# Side-chain choices in a minibinder for a Bacillales disulfide oxidoreductase

The target is a disulfide oxidoreductase from Bacillales.

Target sequence: MTVDIKVFGTEQLCASCVNLPSAKETAEWLEAALSRKYGSDSIRIVYSDFQQPQTDDDKSWANRIIEEDLWYPLVVISGEIVGEGNPKLKDIYEKLESMGVQPIASTAEAE

Starting binder sequence: NRARRRPESNRLNLSEEQAREVARFFYDQWRDGGPDASEAEAEEMFEAFWNVMEDRYQPEAKAAMLRIVRELHRQ

All structures and binding effects described here are computed, and only experiments could confirm them.

## The target's helical face and the Asn19 loop

Trial 1 makes the mutation M45Q, and the variant is predicted to bind worse. Met45, in the binder's second helix, lies against target Trp29 and Ala33, whereas glutamine only grazes Trp29 and Arg36. The two side chains are similar in length, so the likely difficulty is chemical: a polar amide covers a nonpolar patch less well than a thioether does. The starting design remains the parent sequence, the best so far and the basis for the next trial.

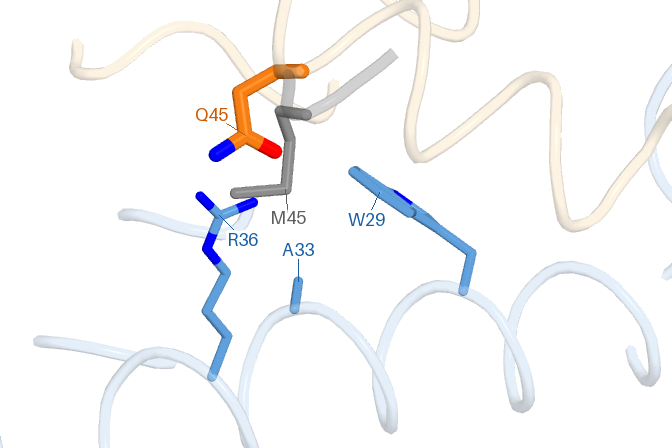
M45Q near target Trp29, Ala33 and Arg36, with the old side chain in gray, the new one in orange and target residues in blue. These views use one predicted model apiece and draw its polar contacts as dashes; only those that persist from model to model count as bonds in the text.

Trial 2 introduces A48L/R56K, which is predicted to bind better. In the second helix, Ala48 scarcely reaches the target, while leucine rests on target Trp29 and Ala32. In the following loop, Lys56 keeps arginine's salt bridge to target Glu25 and lies along that residue, but in this model lacks arginine's hydrogen bonds to the backbone of target Val18 and Leu20. Added nonpolar burial is a plausible source of the gain, although neither mutation is tested alone. Both enter the parent sequence.

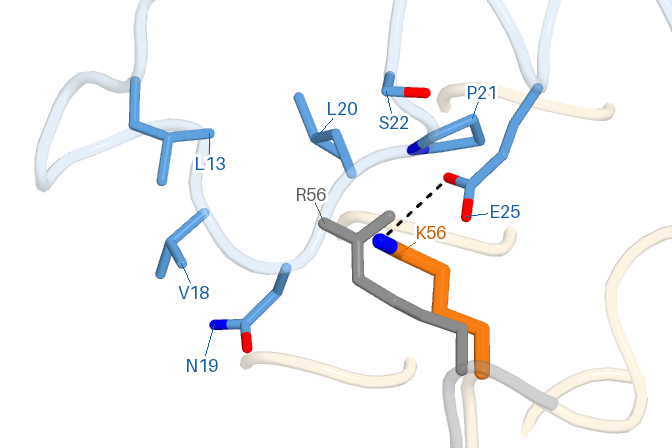
R56K with target residues including Val18, Leu20 and Glu25.

With V22R, in trial 3, the design is predicted to bind far worse. Val22 in the first helix makes only light contact with target Asn19 and Leu20. Arginine presses against both and forms hydrogen bonds to the backbone of target Val18 and Leu20. However, binder Leu14 loses its contact with Asn19, and binder Tyr57 loses its hydrogen bond to that residue's backbone. The large, charged side chain appears to disrupt its neighbors' fit around the target loop, and valine is retained.

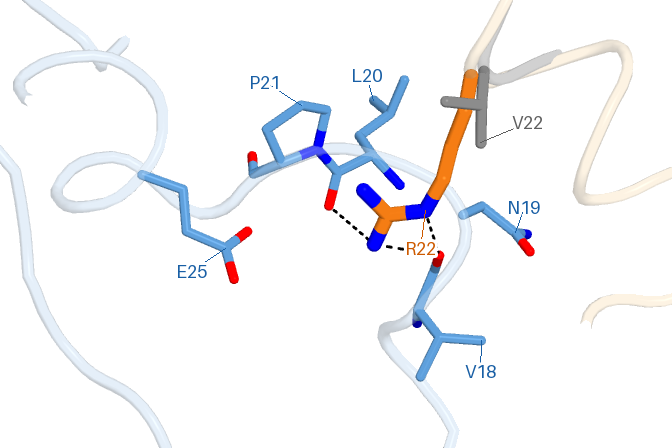
V22R beside target Val18, Asn19, Leu20, Pro21 and Glu25.

Trial 4 tests L12D/L48D, and predicted binding is far worse. In the binder's N-terminal loop, Asp12 forms a hydrogen bond to target Asn19, which leucine only brushes, and binder Gln18 also bonds to Asn19. Asp48 stays against target Trp29 and gains a salt bridge to Arg36, but gives up Ala32. Stripping water from a carboxylate is costly, particularly beside a nonpolar surface, and the new bonds may not repay that cost. Either aspartate could be responsible, and neither is kept.

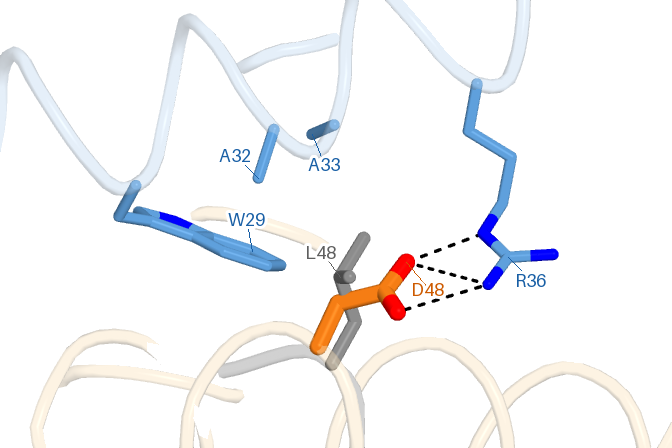
L48D facing target Trp29, Ala32, Ala33 and Arg36.

## Around target Trp29 and Arg36

The F49Y variant of trial 5 is predicted to bind about as well as the parent sequence. Phe49, in the second helix, contacts target Pro21 and Trp29, and tyrosine does the same. The shared aromatic ring seems to do the work, with the hydroxyl tolerated but finding no hydrogen-bond partner on the target. Phe49 stays.

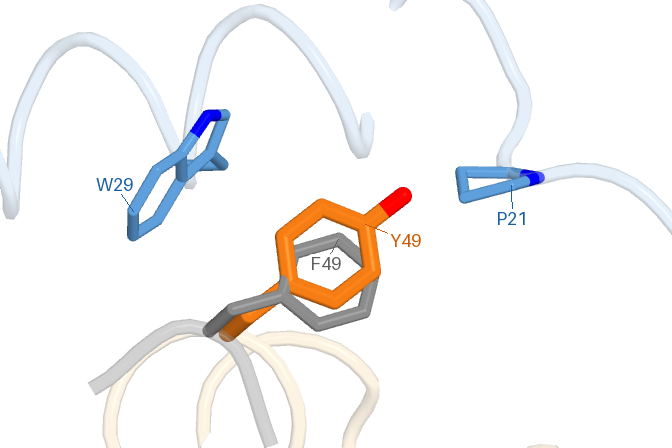
F49Y with target Pro21 and Trp29.

In trial 6, E44A leaves predicted binding essentially unchanged. Glu44 in the second helix lies against target Arg36 and forms a salt bridge with it, while alanine hardly reaches that far. Binder Glu41 now pairs with the arginine instead, which may explain why losing the original bridge costs nothing evident. The mutation is not adopted.

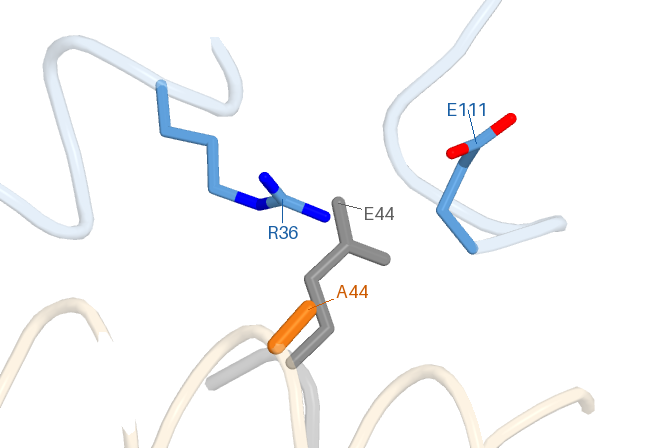
E44A with target Arg36 and Glu111.

Trial 7 substitutes L48V and is predicted to bind about the same. Valine keeps leucine's contacts with target Trp29 and Ala32 and also meets Arg36. Elsewhere, binder Gln29 gains a hydrogen bond to the backbone of target Pro87, and binder Phe25 loses contact with target Asn86. A smaller branched hydrocarbon seems sufficient at position 48, but it offers no advantage, so leucine remains.

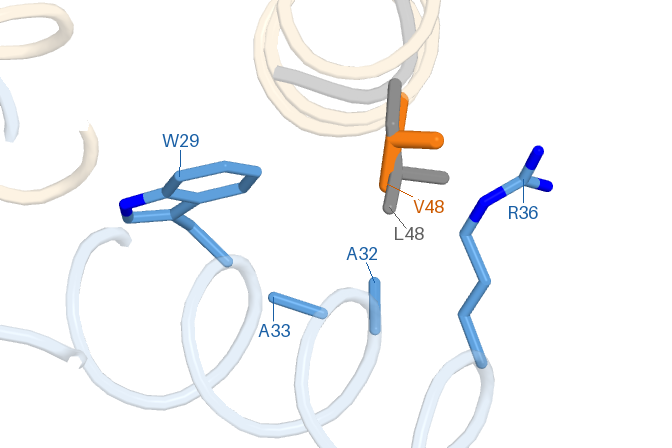
L48V opposite target Trp29, Ala32, Ala33 and Arg36.

Trial 8 makes Q29S, which is predicted to bind better. In the first helix, binder Gln29 forms hydrogen bonds to target Trp29 and Asn86, along with a main-chain hydrogen bond to the backbone of target Leu89. Serine preserves the Trp29 and Leu89 bonds and exchanges the Asn86 contact for a bond to the backbone of target Pro87. Binder Phe25 also gains contact with target Thr26 and a hydrogen bond from its own backbone to Asn86. The shorter polar side chain may let this helix settle more snugly. Ser29 joins the parent sequence.

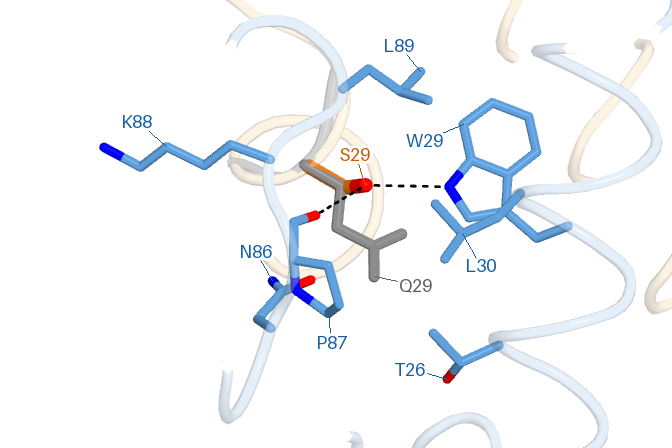
Q29S among target Thr26, Trp29, Asn86, Pro87 and Leu89.

For E44W/V52S, trial 9, the prediction is little change in binding. Trp44 loses glutamate's salt bridge to target Arg36 and finds no lasting contact of its own. Farther along the second helix, Val52 sits against target Glu28 and Trp29, which serine only skims. Target Trp29 loses contact with binder Leu48 but gains it with binder Trp30. That exchange may offset the losses, or positions 44 and 52 may simply contribute little. Neither mutation is carried forward.

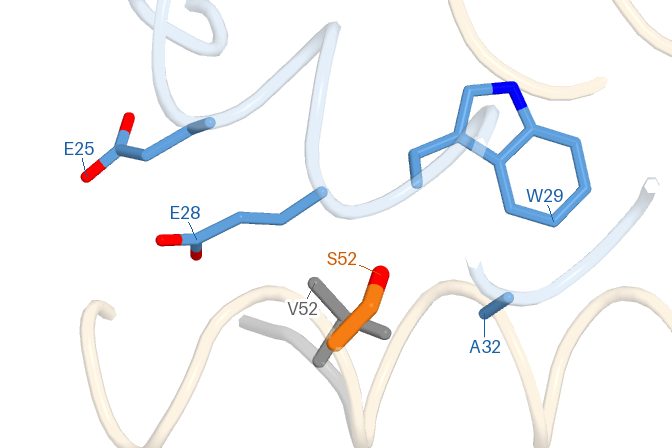
V52S near target Glu25, Glu28, Trp29 and Ala32.

## Target Pro21 and the lysine edge

Trial 10 combines F25W/D32E, both in the first helix, and is predicted to bind much like the parent sequence. Trp25 retains phenylalanine's contacts with target Pro21, Thr26 and Asn86 and extends to Leu20 and Trp29. Glu32 leans on target Lys88, where Asp32 leans on Lys90. The larger ring touches more of the target, yet the pair brings no net benefit, so a wider footprint alone is a poor guide. The parent sequence is unchanged.

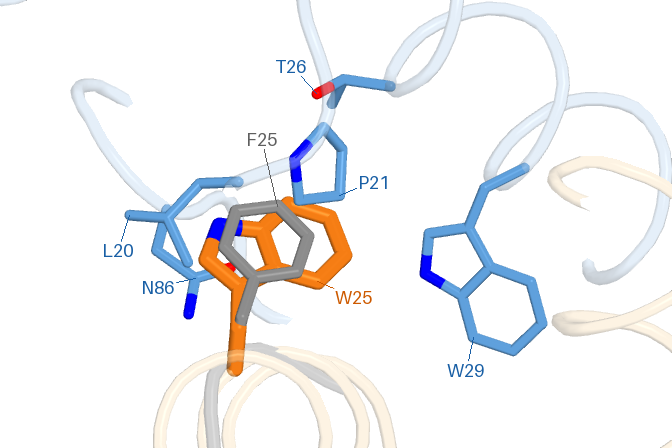
F25W with target Leu20, Pro21, Thr26, Trp29 and Asn86.

In trial 11, the F49M variant is predicted to bind far worse. Phe49 spans target Pro21 and Trp29, but methionine holds only Trp29. Binder Ser29 also loses its hydrogen bond to that tryptophan, and binder Phe25 parts from target Thr26. New contacts from binder Glu21 and Val22 to target Leu20 and Asn19 do not compensate. Since tyrosine is tolerated here, the site probably needs a broad, rigid aromatic ring that also supports neighboring contacts. Phe49 is retained.

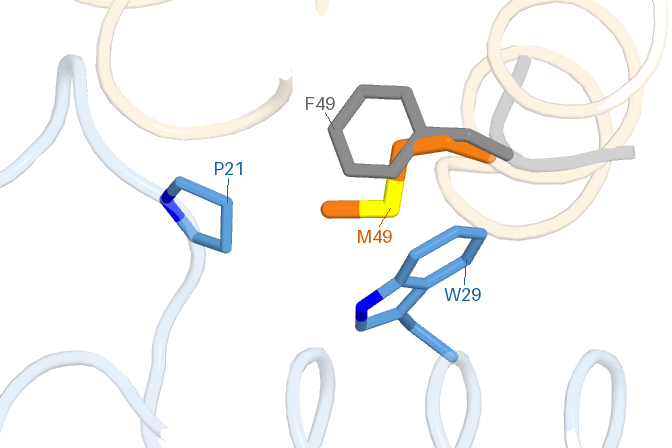
F49M beside target Pro21 and Trp29.

Trial 12 introduces D32P, with no appreciable effect on predicted binding. Asp32 rests against target Lys90, whereas proline makes only glancing contact with Lys88 and Lys90. Proline lacks a backbone NH and often disturbs helices, but it may be accommodated here because the first helix is nearly at its end. The acidic group appears dispensable, although Asp32 stays in the parent sequence.

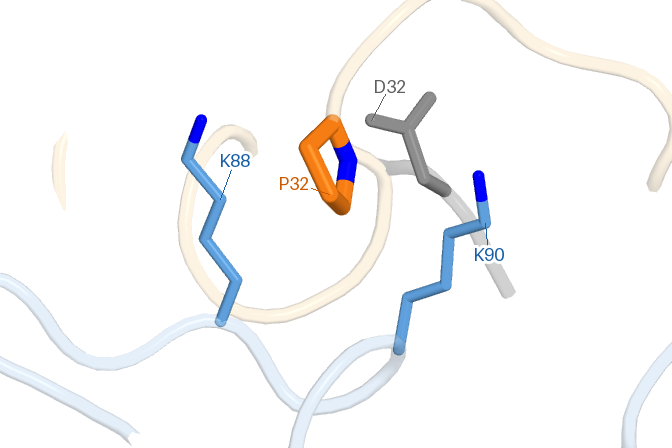
D32P near target Lys88 and Lys90.

## The binder's second helix and outer surface

The E44Q/L48I variant of trial 13 is expected to bind about as well as the parent sequence. Gln44 replaces the salt bridge to target Arg36 with a neutral hydrogen bond. Ile48 remains on target Trp29 and trades Ala32 for Arg36. This agrees with the earlier indications that position 44 needs no charge and that position 48 accepts several aliphatic shapes. Neither mutation is kept.

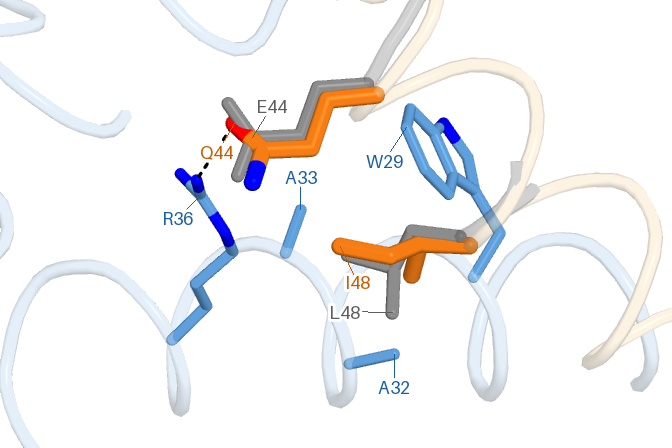
E44Q/L48I with target Trp29, Ala32, Ala33 and Arg36.

Trial 14 tests M45L, and the design is predicted to bind worse. In the parent sequence, Met45 stretches across target Trp29, Ala33 and Arg36, of which leucine reaches only Arg36. Binder Leu48 also loses target Trp29 and binder Phe25 loses target Thr26, although binder Leu12 gains contact with target Asn19. Taken with M45Q, this suggests that the site needs both nonpolar character and a long, unbranched shape. Methionine supplies both and is retained.

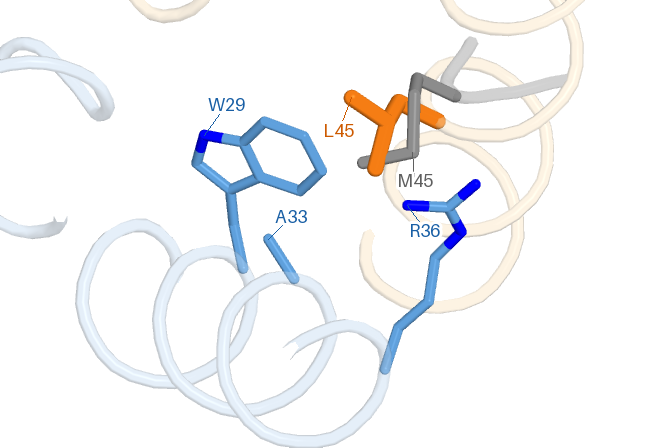
M45L facing target Trp29, Ala33 and Arg36.

With E8L/E43A, in trial 15, predicted binding stays about level. Binder position 8 lies in the N-terminal loop and position 43 in the second helix, and neither has a persistent contact with the target before or after mutation. A neutral result is reasonable for side chains that take no direct part in the interface. Both glutamates remain.

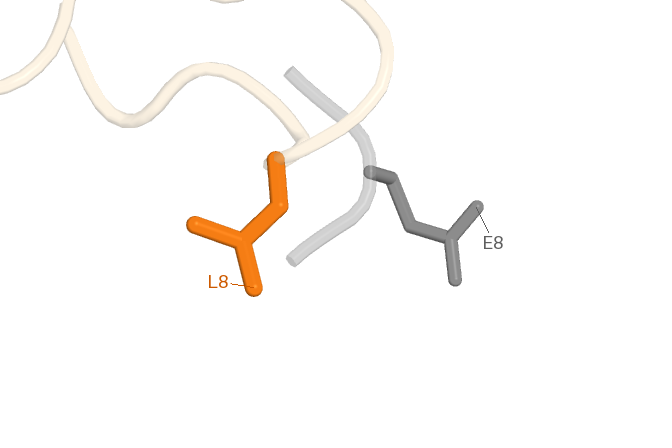
E8L, with the old binder laid onto the new pose and no target residue near enough to draw.

## Target Lys90 and Tyr93

Trial 16 makes G34N, which is predicted to bind better. Gly34, in the loop after the first helix, has no stable contact with the target, while asparagine forms a hydrogen bond to target Tyr93. Meanwhile, the bond from the backbone of binder Phe25 to target Asn86 disappears, as does the one from binder Ser29 to the backbone of target Pro87. The new attachment at the edge of the interface apparently outweighs these losses, perhaps helped by a less flexible loop. Asn34 enters the parent sequence.

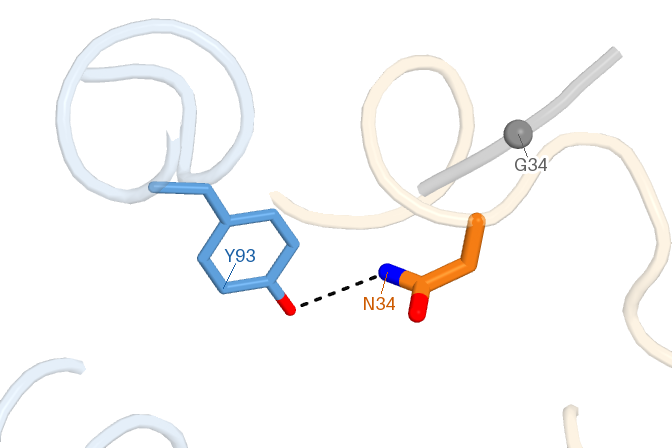
G34N with target Tyr93.

In trial 17, G33Q gives a variant predicted to bind worse. Gly33, at the end of the first helix, only just meets target Lys90 and Tyr93, and glutamine lies against both. The backbone of binder Phe25 regains its bond to target Asn86, but binder Asn34 loses its bond to Tyr93 and binder Arg6 loses a salt bridge to target Glu25. The added side chain may crowd its neighbor away from the tyrosine. Gly33 is kept.

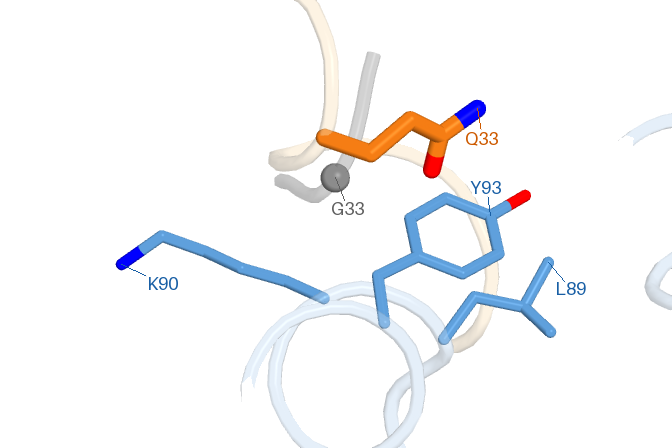
G33Q beside target Leu89, Lys90 and Tyr93.

## Along the target helix from Glu25 to Arg36

Trial 18 substitutes F25Y, and predicted binding is comparable to that of the parent sequence. Tyrosine keeps the ring's contacts with target Pro21 and Asn86, adds Leu20, and forms a hydrogen bond to Thr26 in place of simple packing. A hydroxyl gives up bonds to water when it is buried, so the exchange may be roughly even. Position 25 seems to accept different aromatic rings, and phenylalanine stays.

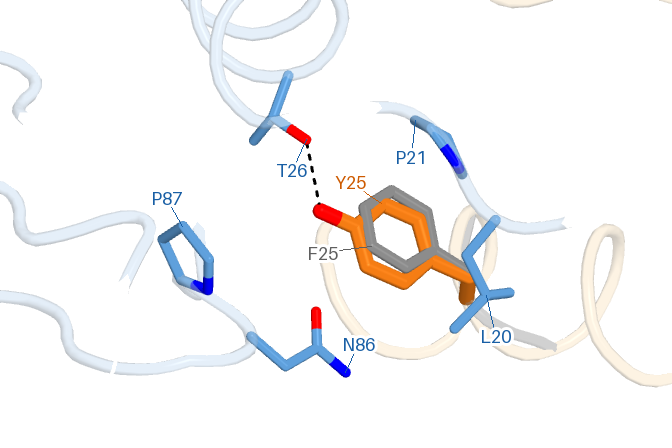
F25Y among target Leu20, Pro21, Thr26, Asn86 and Pro87.

Trial 19 pairs R6H/M45D and is predicted to bind worse. In the N-terminal loop, His6 makes a hydrogen bond to target Glu25 where arginine makes a salt bridge. Asp45 pairs with target Arg36 but abandons methionine's contacts with Trp29 and Ala33. Binder Glu44 loses its own bridge to Arg36, and binder Asn34 loses its bond to target Tyr93. The mutations' effects cannot be separated, though uncovering the nonpolar patch would fit the other results at position 45. Neither is adopted.

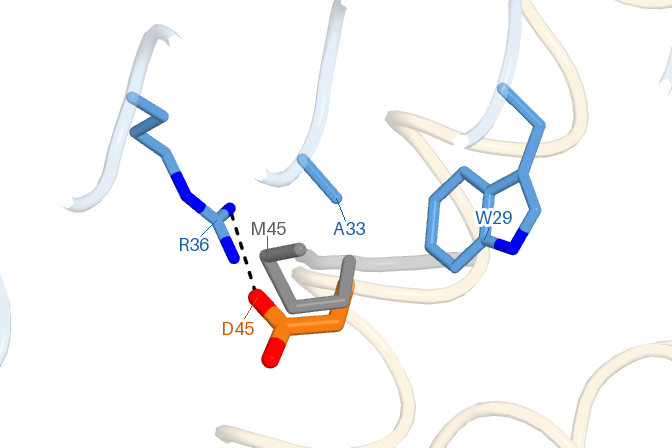
M45D near target Trp29, Ala33 and Arg36.

## The interface as a whole

The best design is that of trial 16. It carries Q29S/G34N/A48L/R56K and is predicted to bind far better than the starting design.

Final binder sequence: NRARRRPESNRLNLSEEQAREVARFFYDSWRDGNPDASEAEAEEMFELFWNVMEDKYQPEAKAAMLRIVRELHRQ

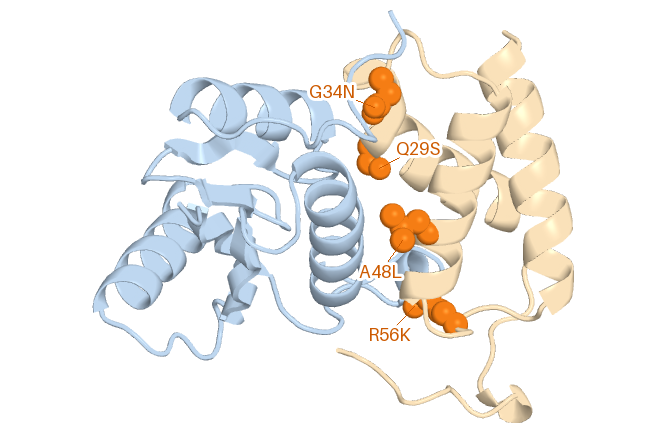
The final complex, with the target in pale blue, the binder in pale orange and the side chains that differ from the start as orange spheres.

The predictions favor a binder that surrounds target Trp29 with well-fitted nonpolar side chains. Binder position 49 calls for an aromatic ring, phenylalanine or tyrosine, that also reaches target Pro21. Position 45 does best with methionine, and position 48 suits leucine, valine or isoleucine. Position 25 accepts each aromatic side chain tried. Binder Phe26, Trp30 and Met53 extend this nonpolar surface in the model, although no trial tests them.

Around this core, the favored polar residues are a small serine at binder position 29, bonded to target Trp29, and an asparagine at position 34, bonded to target Tyr93, with glycine beside it at 33. Lysine at 56 maintains the charge pairing with target Glu25, though its benefit is seen only together with Leu48. Binder positions 32 and 44 tolerate losing their charge.

The predictions argue against a bulky, charged residue at position 22, the loss of the ring at 49, a polar or branched replacement at 45, glutamine at 33 and, less certainly, aspartate at 48. Several of these add a hydrogen bond or salt bridge and are still predicted to bind worse. A new polar contact is most promising when it leaves the packing around target Trp29 and the Asn19 loop intact.